# Antibody variants against D,D-heptose 1,7-bisphosphate phosphatase

Our target was D,D-heptose 1,7-bisphosphate phosphatase: MEHEQRLIILSRDGVINEDRGVIATPDDWVALPDSLKAIARLNRAHFRVVVATNQPGIMQGKLNVFDLNAIHKKMHEEVEAAGGYIEAVFFCPHTPDAGCSCRKPSPTMLQEIADRFEVPLNEVIYVGDTINDMNAAQRAGCQPFLVLTGQGNMTYAKGDVPDAAHVRVNLAAVVKELVGVV

Our starting antibody Fv, numbered sequentially along each chain, was: VH: EVQLVQSGAEVKKPGESLKISCKGSGYTFTDYTIGWVRQMPGKGLEWMGDIHLLTLFTTYSEKFKVQVTISADKSISTAYLQWSSLKASDTAMYYCARQREEDPEDIVLVFAYWGQGTLVTVSS VL: DIVMTQTPLSLSVTPGQPASISCRSSQSLTTSSSNSFLHWYLQKPGQSPQLLIYKASDRFSGVPDRFSGSGSGTDFTLKISRVEAEDVGVYYCSQSRRNLVTFGQGTKVEIK

This is the structural model for those sequences.
Amino acid sequence: MEHEQRLIILSRDGVINEDRGVIATPDDWVALPDSLKAIARLNRAHFRVVVATNQPGIMQGKLNVFDLNAIHKKMHEEVEAAGGYIEAVFFCPHTPDAGCSCRKPSPTMLQEIADRFEVPLNEVIYVGDTINDMNAAQRAGCQPFLVLTGQGNMTYAKGDVPDAAHVRVNLAAVVKELVGVV
Amino acid sequence: EVQLVQSGAEVKKPGESLKISCKGSGYTFTDYTIGWVRQMPGKGLEWMGDIHLLTLFTTYSEKFKVQVTISADKSISTAYLQWSSLKASDTAMYYCARQREEDPEDIVLVFAYWGQGTLVTVSS
Amino acid sequence: DIVMTQTPLSLSVTPGQPASISCRSSQSLTTSSSNSFLHWYLQKPGQSPQLLIYKASDRFSGVPDRFSGSGSGTDFTLKISRVEAEDVGVYYCSQSRRNLVTFGQGTKVEIK
């Protein structure tokens, strides 16, 4: 029959907002140019938009969950002001050496999101800016998109990016390819 | 000039299938969302869902999600509303509507152009 | 679903007099920016709906300036400064927050 809504998962830092190392307060969170409108355009094309983010600053004690909630409140408000909507945010609070199951490049967050939204992983698009993002997508079987914002130029230059990854200058360029708007 | 021309009135029996159409002209069909709106006799307007014409992805009102199918054929600039098994309660006027041209700074769904309506009568 | 409630449901107006229709939503339709997801339509007798006002206050092309919209948050108003015979019909408010659309129950406007 006709197509149902499609799922797209976005990394937060370097994709939606500027990568400033640790984002610990709402004032530290600053949207990248055109990322908020790109989310709105995805919604208008009937994409469900979900965020998956590594937040090791929580385990490091640089922010707590209440700080993270305040940051995400600002993010949701600014996305909605641009006409968009983020349906859910998933995060991993662990450092790389914690031995957890949720931190990217583990595919676990992407698998849990796809299960919750009842979408086959091979129909899920994942947009990220780091090698951890690309490896998480590859291991999950998602369609990987690398943006050159945030750490993306460095990630691309190192040459370890999976061949299947689509490389675009920013989230707006990814969305233009997917839904045909400028 | 933007025009949406709908298929003619239908008289059906419960249990029959039906597919009604909405043909767009005067604009680039794939640039804009087409929605479907029901109006039961003597009642108000109800949004049923819409379709993004470039991707063909759909969103439905929860009320209508399992009752109808929204689809399109880009090659003939036509959107469709379809029932697999009509009920007497499906008797209504059905409108298609196209979104307003969006401002780059203002991404808000609004239905600016409307078809003439298709009256569907389902009686036992 | 966001519920849209219109008052009054029926309005009888002497030609040339003002009219005012209220619309209340169950959730806020405004953002921290000035944009609103509230729109107004008119359905004249025997006709398809037509867009009058979008984003609470913006007149659609060709809509006379006697129609104006205002409001924010959960409370919105459509005003007709001088009602004319051609303004007869049913007025609907509508919201499109998160691309999910609901309509108010309608306000029938008649001429006395």

Every structure and every effect on binding here was a computational prediction, not a measurement.

## Step 1: Heavy-chain I107V/L109G

Next to the starting design, our first template, heavy-chain I107V/L109G was predicted to bind far worse. I107 had rested against target K37, A40, R41 and R44, and L109 against R44. The variant could not be placed reliably, so we can only infer that the smaller side chains covered this helix poorly.

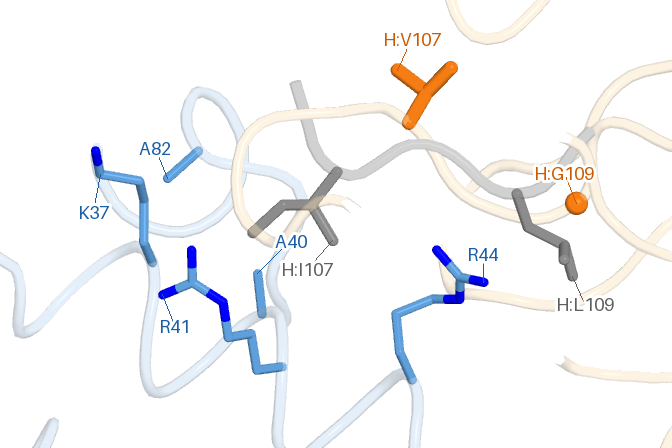
Heavy-chain I107V/L109G overlaid on the template's pose, with old side chains gray, new ones orange, and target K37, A40, R41 and R44 blue. These views use one predicted model apiece and draw its polar contacts as dashes; a bond that most other predictions lack is treated as absent in the text.

## Step 2: Light-chain N35Q/R97N

The short version for light-chain N35Q/R97N: likely worse binding. N35 had only grazed target A81, but R97 had formed a salt bridge with target E80. Neutral asparagine cannot replace that charge, a plausible cost, although no dependable structure emerged.

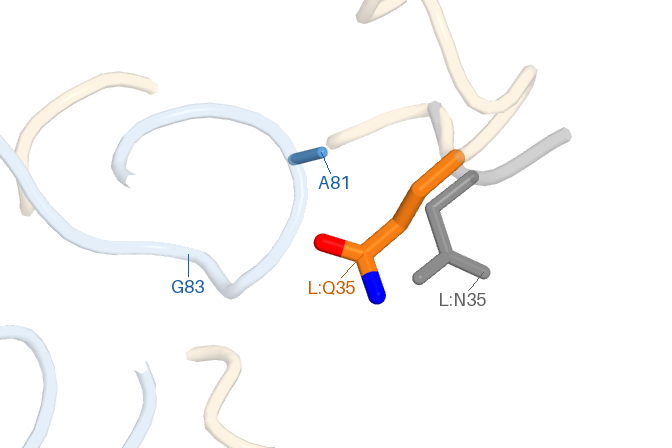
Light-chain N35Q with target A81 and G83.

## Step 3: Heavy-chain V108W, light-chain R97T

Heavy-chain V108W with light-chain R97T gave a far looser predicted binder than the template. Bulky tryptophan replaced a valine that had brushed target R44, and target E80 again lost a charged partner. Either could have hurt, and the variant's position was too uncertain to say.

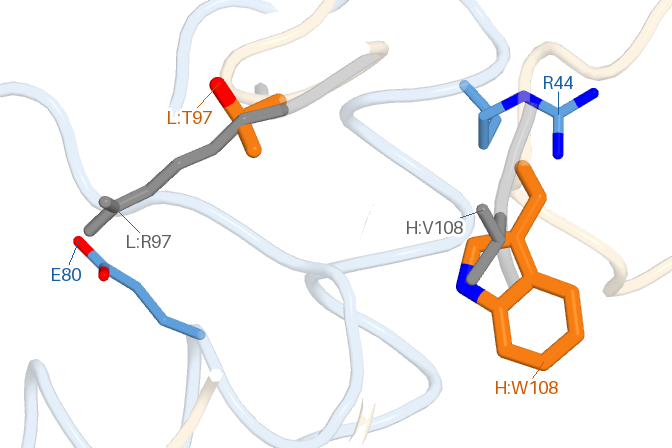
Heavy-chain V108W and light-chain R97T overlaid on the template's pose, with target R44 and E80.

## Step 4: Heavy-chain L56F

Compared with the template, heavy-chain L56F was predicted to bind far worse. The leucine had hardly touched target H3, and the variant had no trustworthy placement, so the contacts left this result unexplained.

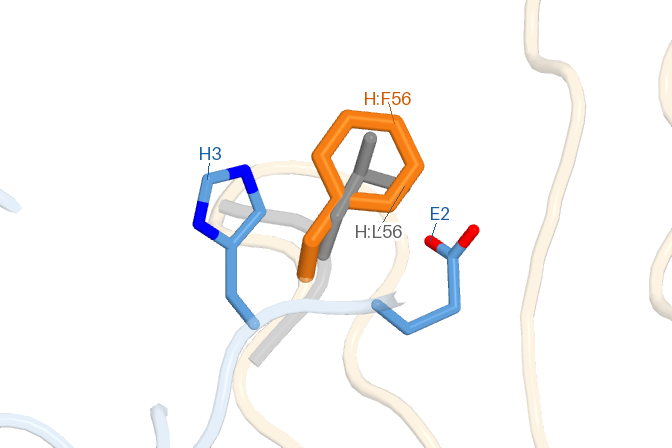
Heavy-chain L56F overlaid on the template's pose, with target E2 and H3.

## Step 5: Light-chain T31W/R98L

For light-chain T31W/R98L, the prediction was much weaker binding. T31 had sat against target E80 and A81, while R98 had paired with E80 and leaned on target Y85. Crowding by tryptophan and the lost charge were both suspects, with no reliable complex to inspect.

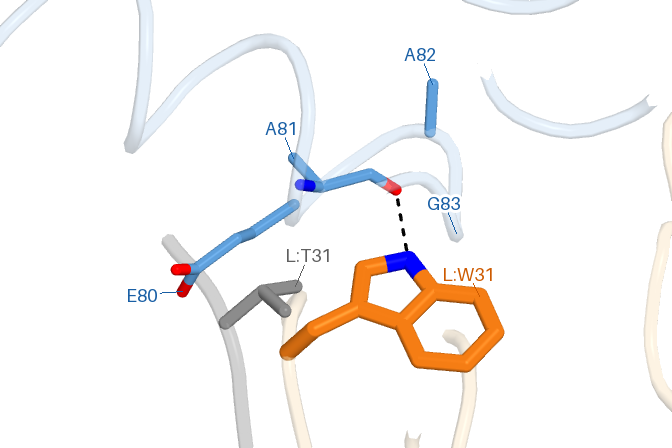
Light-chain T31W with target E80, A81, A82 and G83.

## Step 6: Light-chain F37L

Next came light-chain F37L, computed to be a far looser binder. The phenylalanine had lain against target G83. A flat ring may cover the exposed backbone at a glycine better than branched leucine does, though the new geometry remained uncertain.

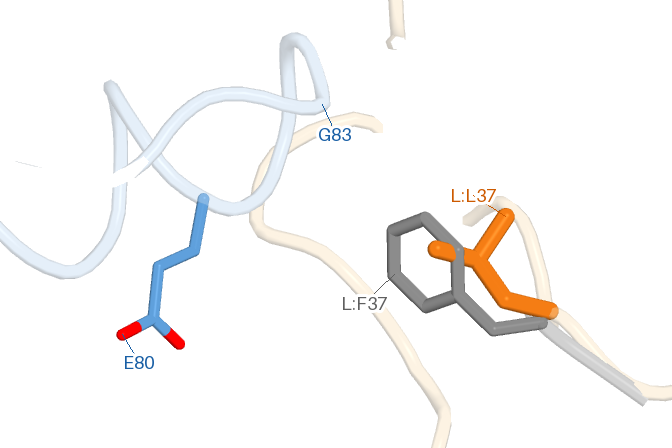
Light-chain F37L overlaid on the template's pose, with target E80 and G83.

## Step 7: Heavy-chain L109I

Against the still unchanged template, heavy-chain L109I was predicted to bind far worse. Leucine had pressed on target R44, and its isomer yielded no convincing placement. Since only the branching moved, shape probably mattered here beyond simple hydrophobicity.

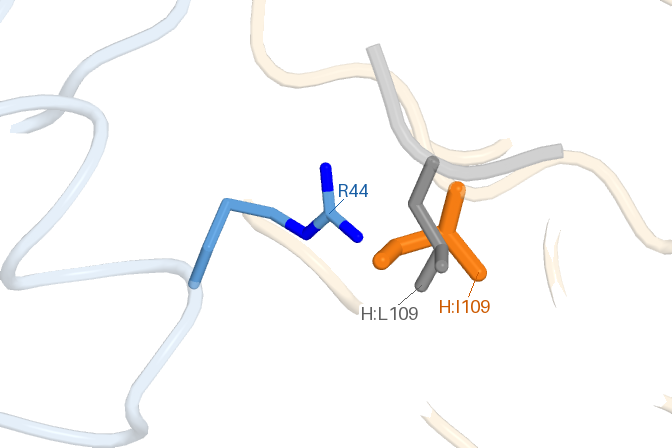
Heavy-chain L109I overlaid on the template's pose, with target R44.

## Step 8: Heavy-chain L54F/Q99E

The short version for heavy-chain L54F/Q99E: likely far better binding, and a new template. Leucine had reached only target V179, whereas phenylalanine spanned L178, V179 and G180. Glutamate turned a hydrogen bond with target R44 into a salt bridge.

Nearby, heavy-chain E102 switched from R44 to target K37 and R41, while heavy-chain E105 lost its bridge to K37. Broader packing and better charge pairing could both have helped, but neither substitution was tested alone.

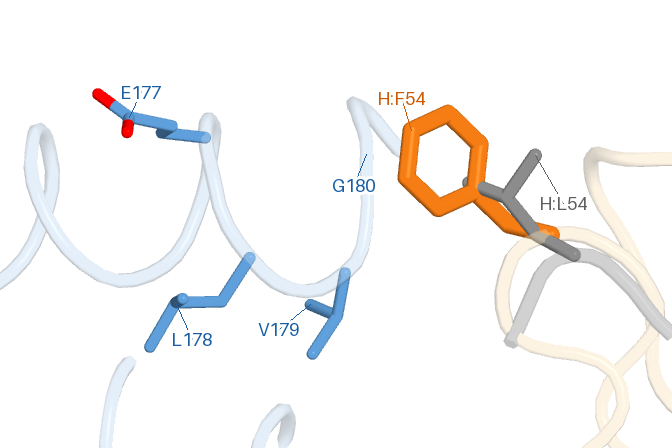
Heavy-chain L54F with target E177, L178, V179 and G180.

## Step 9: Heavy-chain T58S/L109E

Heavy-chain T58S/L109E produced a far looser predicted binder than this new template. Position 58 made only glancing contacts either way. Glutamate at 109 gave up leucine's packing on target R44 without forming a salt bridge, and heavy-chain T33 lost its hold on R44 too. An opposite charge apparently could not replace a good fit.

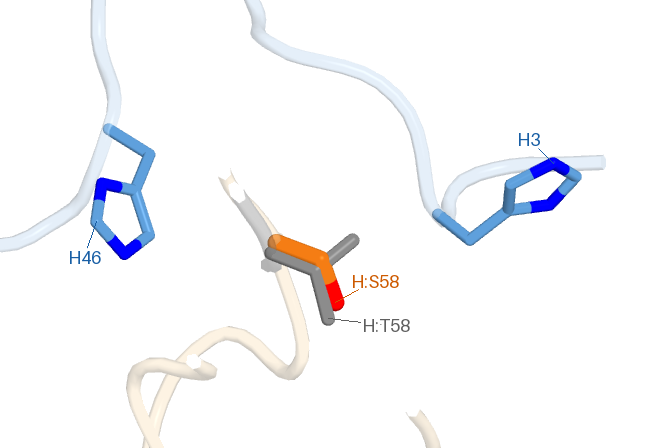
Heavy-chain T58S with target H3 and H46.

## Step 10: Heavy-chain F57Y

Next to the template, heavy-chain F57Y was predicted to bind about equally well, and was not kept. Tyrosine preserved the ring's contacts with target H3, R6, H46 and F47 and added a hydrogen bond to R6. Such bonds compete with water, which may be why it bought nothing.

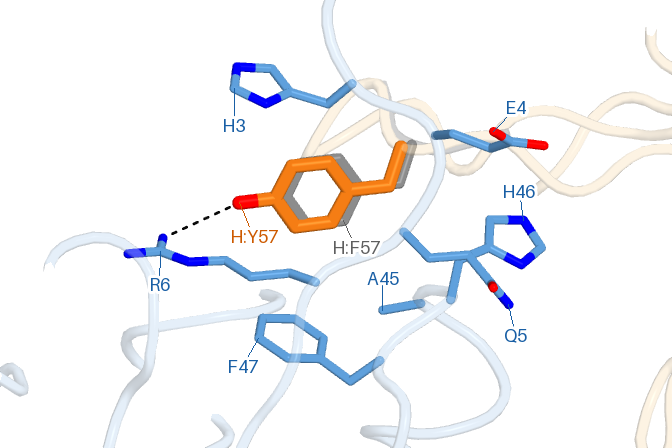
Heavy-chain F57Y with target H3, R6, H46 and F47.

## Step 11: Heavy-chain T33S/H52Y

The verdict on heavy-chain T33S/H52Y: likely no change in binding, so the template stayed. Serine kept the hydrogen bond to target R44 but lost threonine's packing. Tyrosine, like histidine, lay against target A45 and V179, and it added a hydrogen bond to the V179 backbone. Gain and loss may have cancelled.

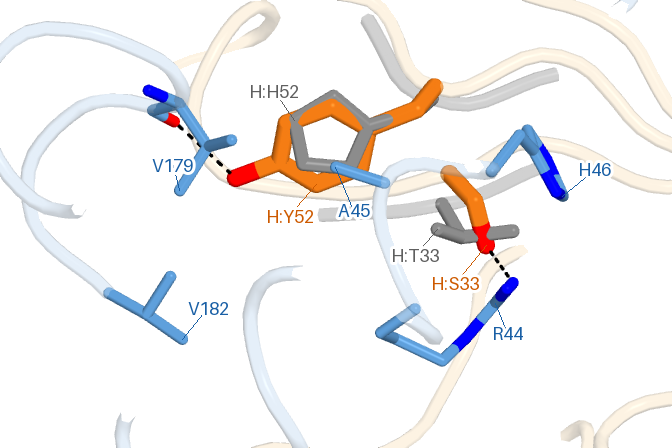
Heavy-chain T33S/H52Y with target R44, A45 and V179.

## Step 12: Heavy-chain F57L

With heavy-chain F57L we got a tighter predicted binder, which became the template. Leucine retained the contacts with target H3, R6, H46 and F47 and also reached E4, while heavy-chain T59 regained a hydrogen bond to target Q5. Perhaps it let the target's N-terminal segment settle closer than either aromatic ring had.

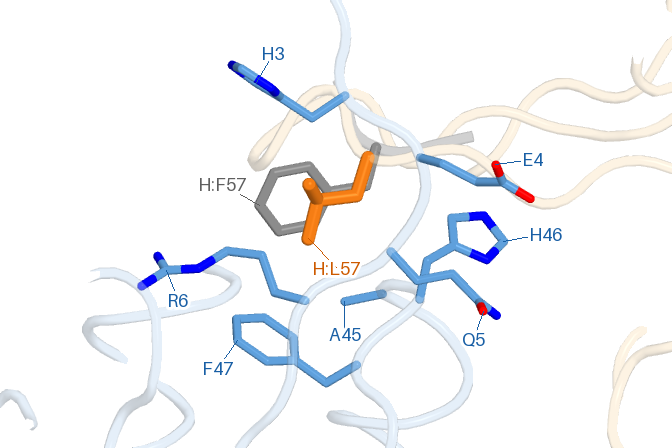
Heavy-chain F57L with target H3, E4, R6, H46 and F47.

## Step 13: Light-chain N35V/R98V

Relative to that template, light-chain N35V/R98V was expected to bind worse, and was dropped. Position 35 lost its faint contact with target A81. Valine at 98 still rested on target Y85 but could not make arginine's hydrogen bond to it. That loss may have contributed, though heavy-chain contacts shifted too.

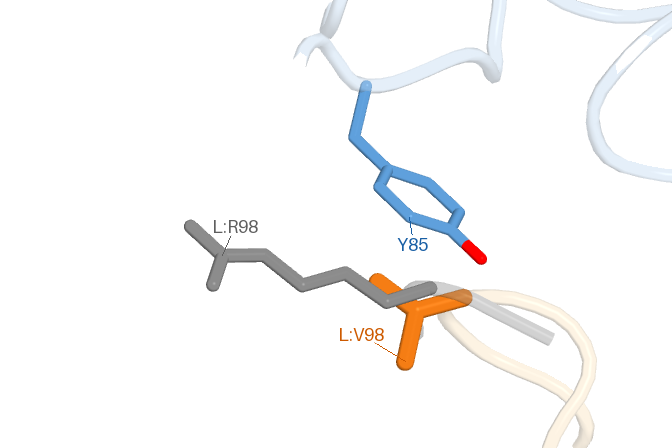
Light-chain R98V with target Y85.

## Step 14: Heavy-chain D50T, light-chain S33T

In brief, heavy-chain D50T with light-chain S33T left predicted binding about the same, and the template stood. Threonine at 50 kept a backbone hydrogen bond with target H46 and traded aspartate's other bond there for packing, possibly an even exchange. Light-chain position 33 still only skimmed target A81.

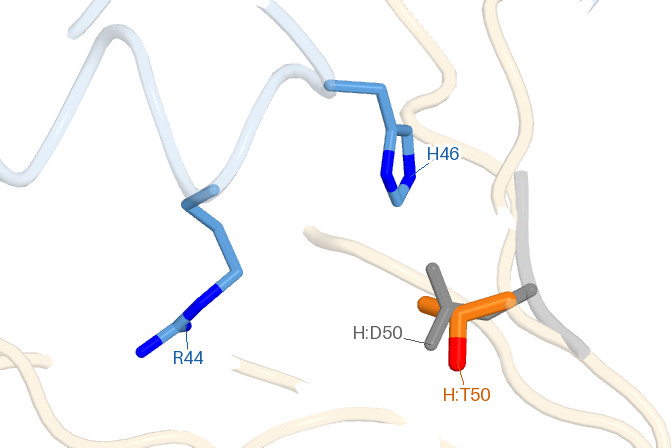
Heavy-chain D50T with target R44 and H46.

## Step 15: Heavy-chain D106M, light-chain S33N

Heavy-chain D106M with light-chain S33N made a tighter modelled binder, and both were carried forward. Methionine lay against target A82, as aspartate had, while asparagine turned a glancing contact with target A81 into real packing. A nonpolar neighbour may have suited A82, or the longer reach to A81 may have helped; this step could not separate them.

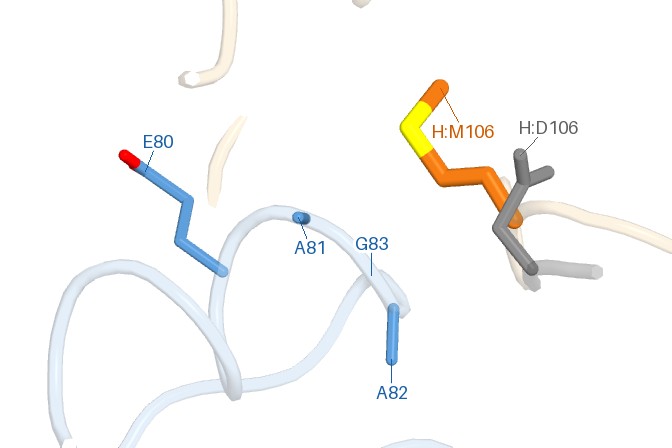
Heavy-chain D106M with target E80, A81, A82 and G83.

## Step 16: Heavy-chain E102L, light-chain N99T

Beside the updated template, heavy-chain E102L with light-chain N99T was predicted to bind about as well, and was not adopted. Leucine lost the salt bridge to target R41, kept contact with V182 and reached R44. Threonine lost asparagine's hydrogen bond to the target N43 backbone. New packing may have offset these polar losses.

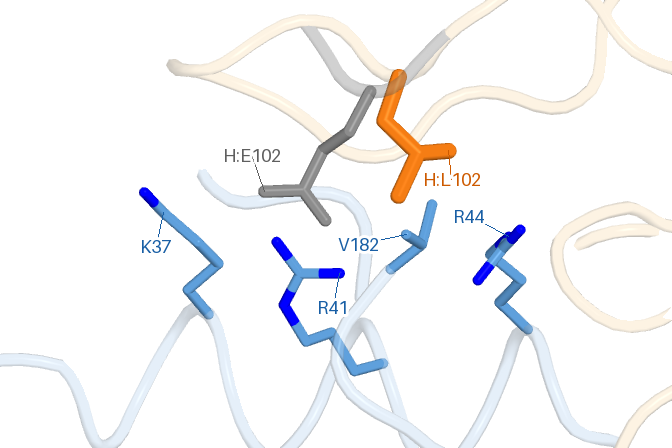
Heavy-chain E102L with target K37, R41, R44 and V182.

## Step 17: Heavy-chain D50Y/E105L

The short version for heavy-chain D50Y/E105L: likely far worse binding. D50 had formed a salt bridge with target R44 and hydrogen bonds with H46. Tyrosine gave these up, instead leaning on R44 and bonding to its backbone. Position 105 made only marginal contacts either way, so disruption at 50 seemed the likelier cause, though it was not isolated.

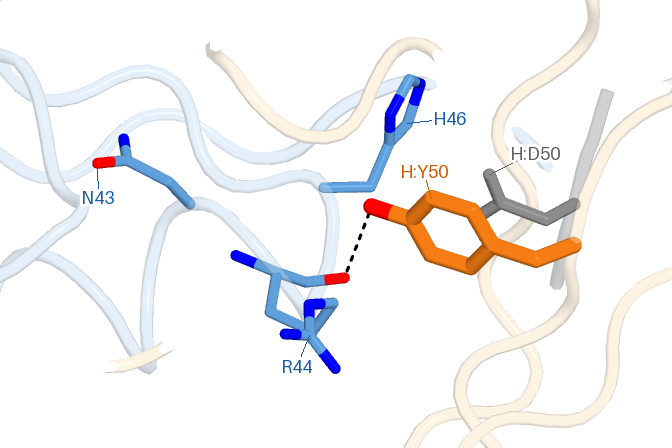
Heavy-chain D50Y with target N43, R44 and H46.

## What this target wanted

The best design came from step 15 and was predicted to bind far better than the start. It carried heavy-chain L54F/F57L/Q99E/D106M and light-chain S33N.

Its sequence was: VH: EVQLVQSGAEVKKPGESLKISCKGSGYTFTDYTIGWVRQMPGKGLEWMGDIHLFTLLTTYSEKFKVQVTISADKSISTAYLQWSSLKASDTAMYYCAREREEDPEMIVLVFAYWGQGTLVTVSS VL: DIVMTQTPLSLSVTPGQPASISCRSSQSLTTSNSNSFLHWYLQKPGQSPQLLIYKASDRFSGVPDRFSGSGSGTDFTLKISRVEAEDVGVYYCSQSRRNLVTFGQGTKVEIK

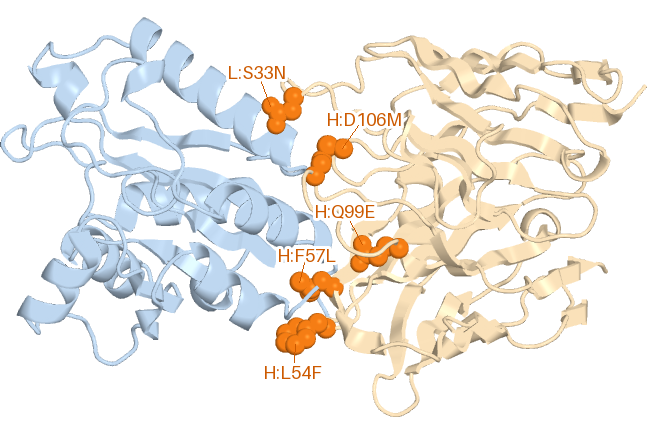
The final complex, with the target pale blue, the binder pale orange and side chains that differ from the start as orange spheres.

So what should we take away? The predictions favored surrounding target R44 with both charge and shape: acids at heavy-chain 50 and 99, isoleucine at 107 and leucine at 109. They preferred leucine over a ring at heavy-chain 57, beside target H46 and F47, and a ring over leucine at light-chain 37, against target G83. Light-chain arginines 97 and 98 were best retained, facing target E80 and Y85.

Heavy-chain F54 against target L178 to G180 was favored together with E99. Likewise, heavy-chain M106 and light-chain N33, against target A82 and A81, were supported only as a pair.

The predictions argued against replacing heavy-chain L109 or putting phenylalanine at heavy-chain 56 and, less certainly, against large aromatics at heavy-chain 50 and 108 or light-chain 31. Overall, they favored close packing and well-placed charges over simply adding hydrogen bonds.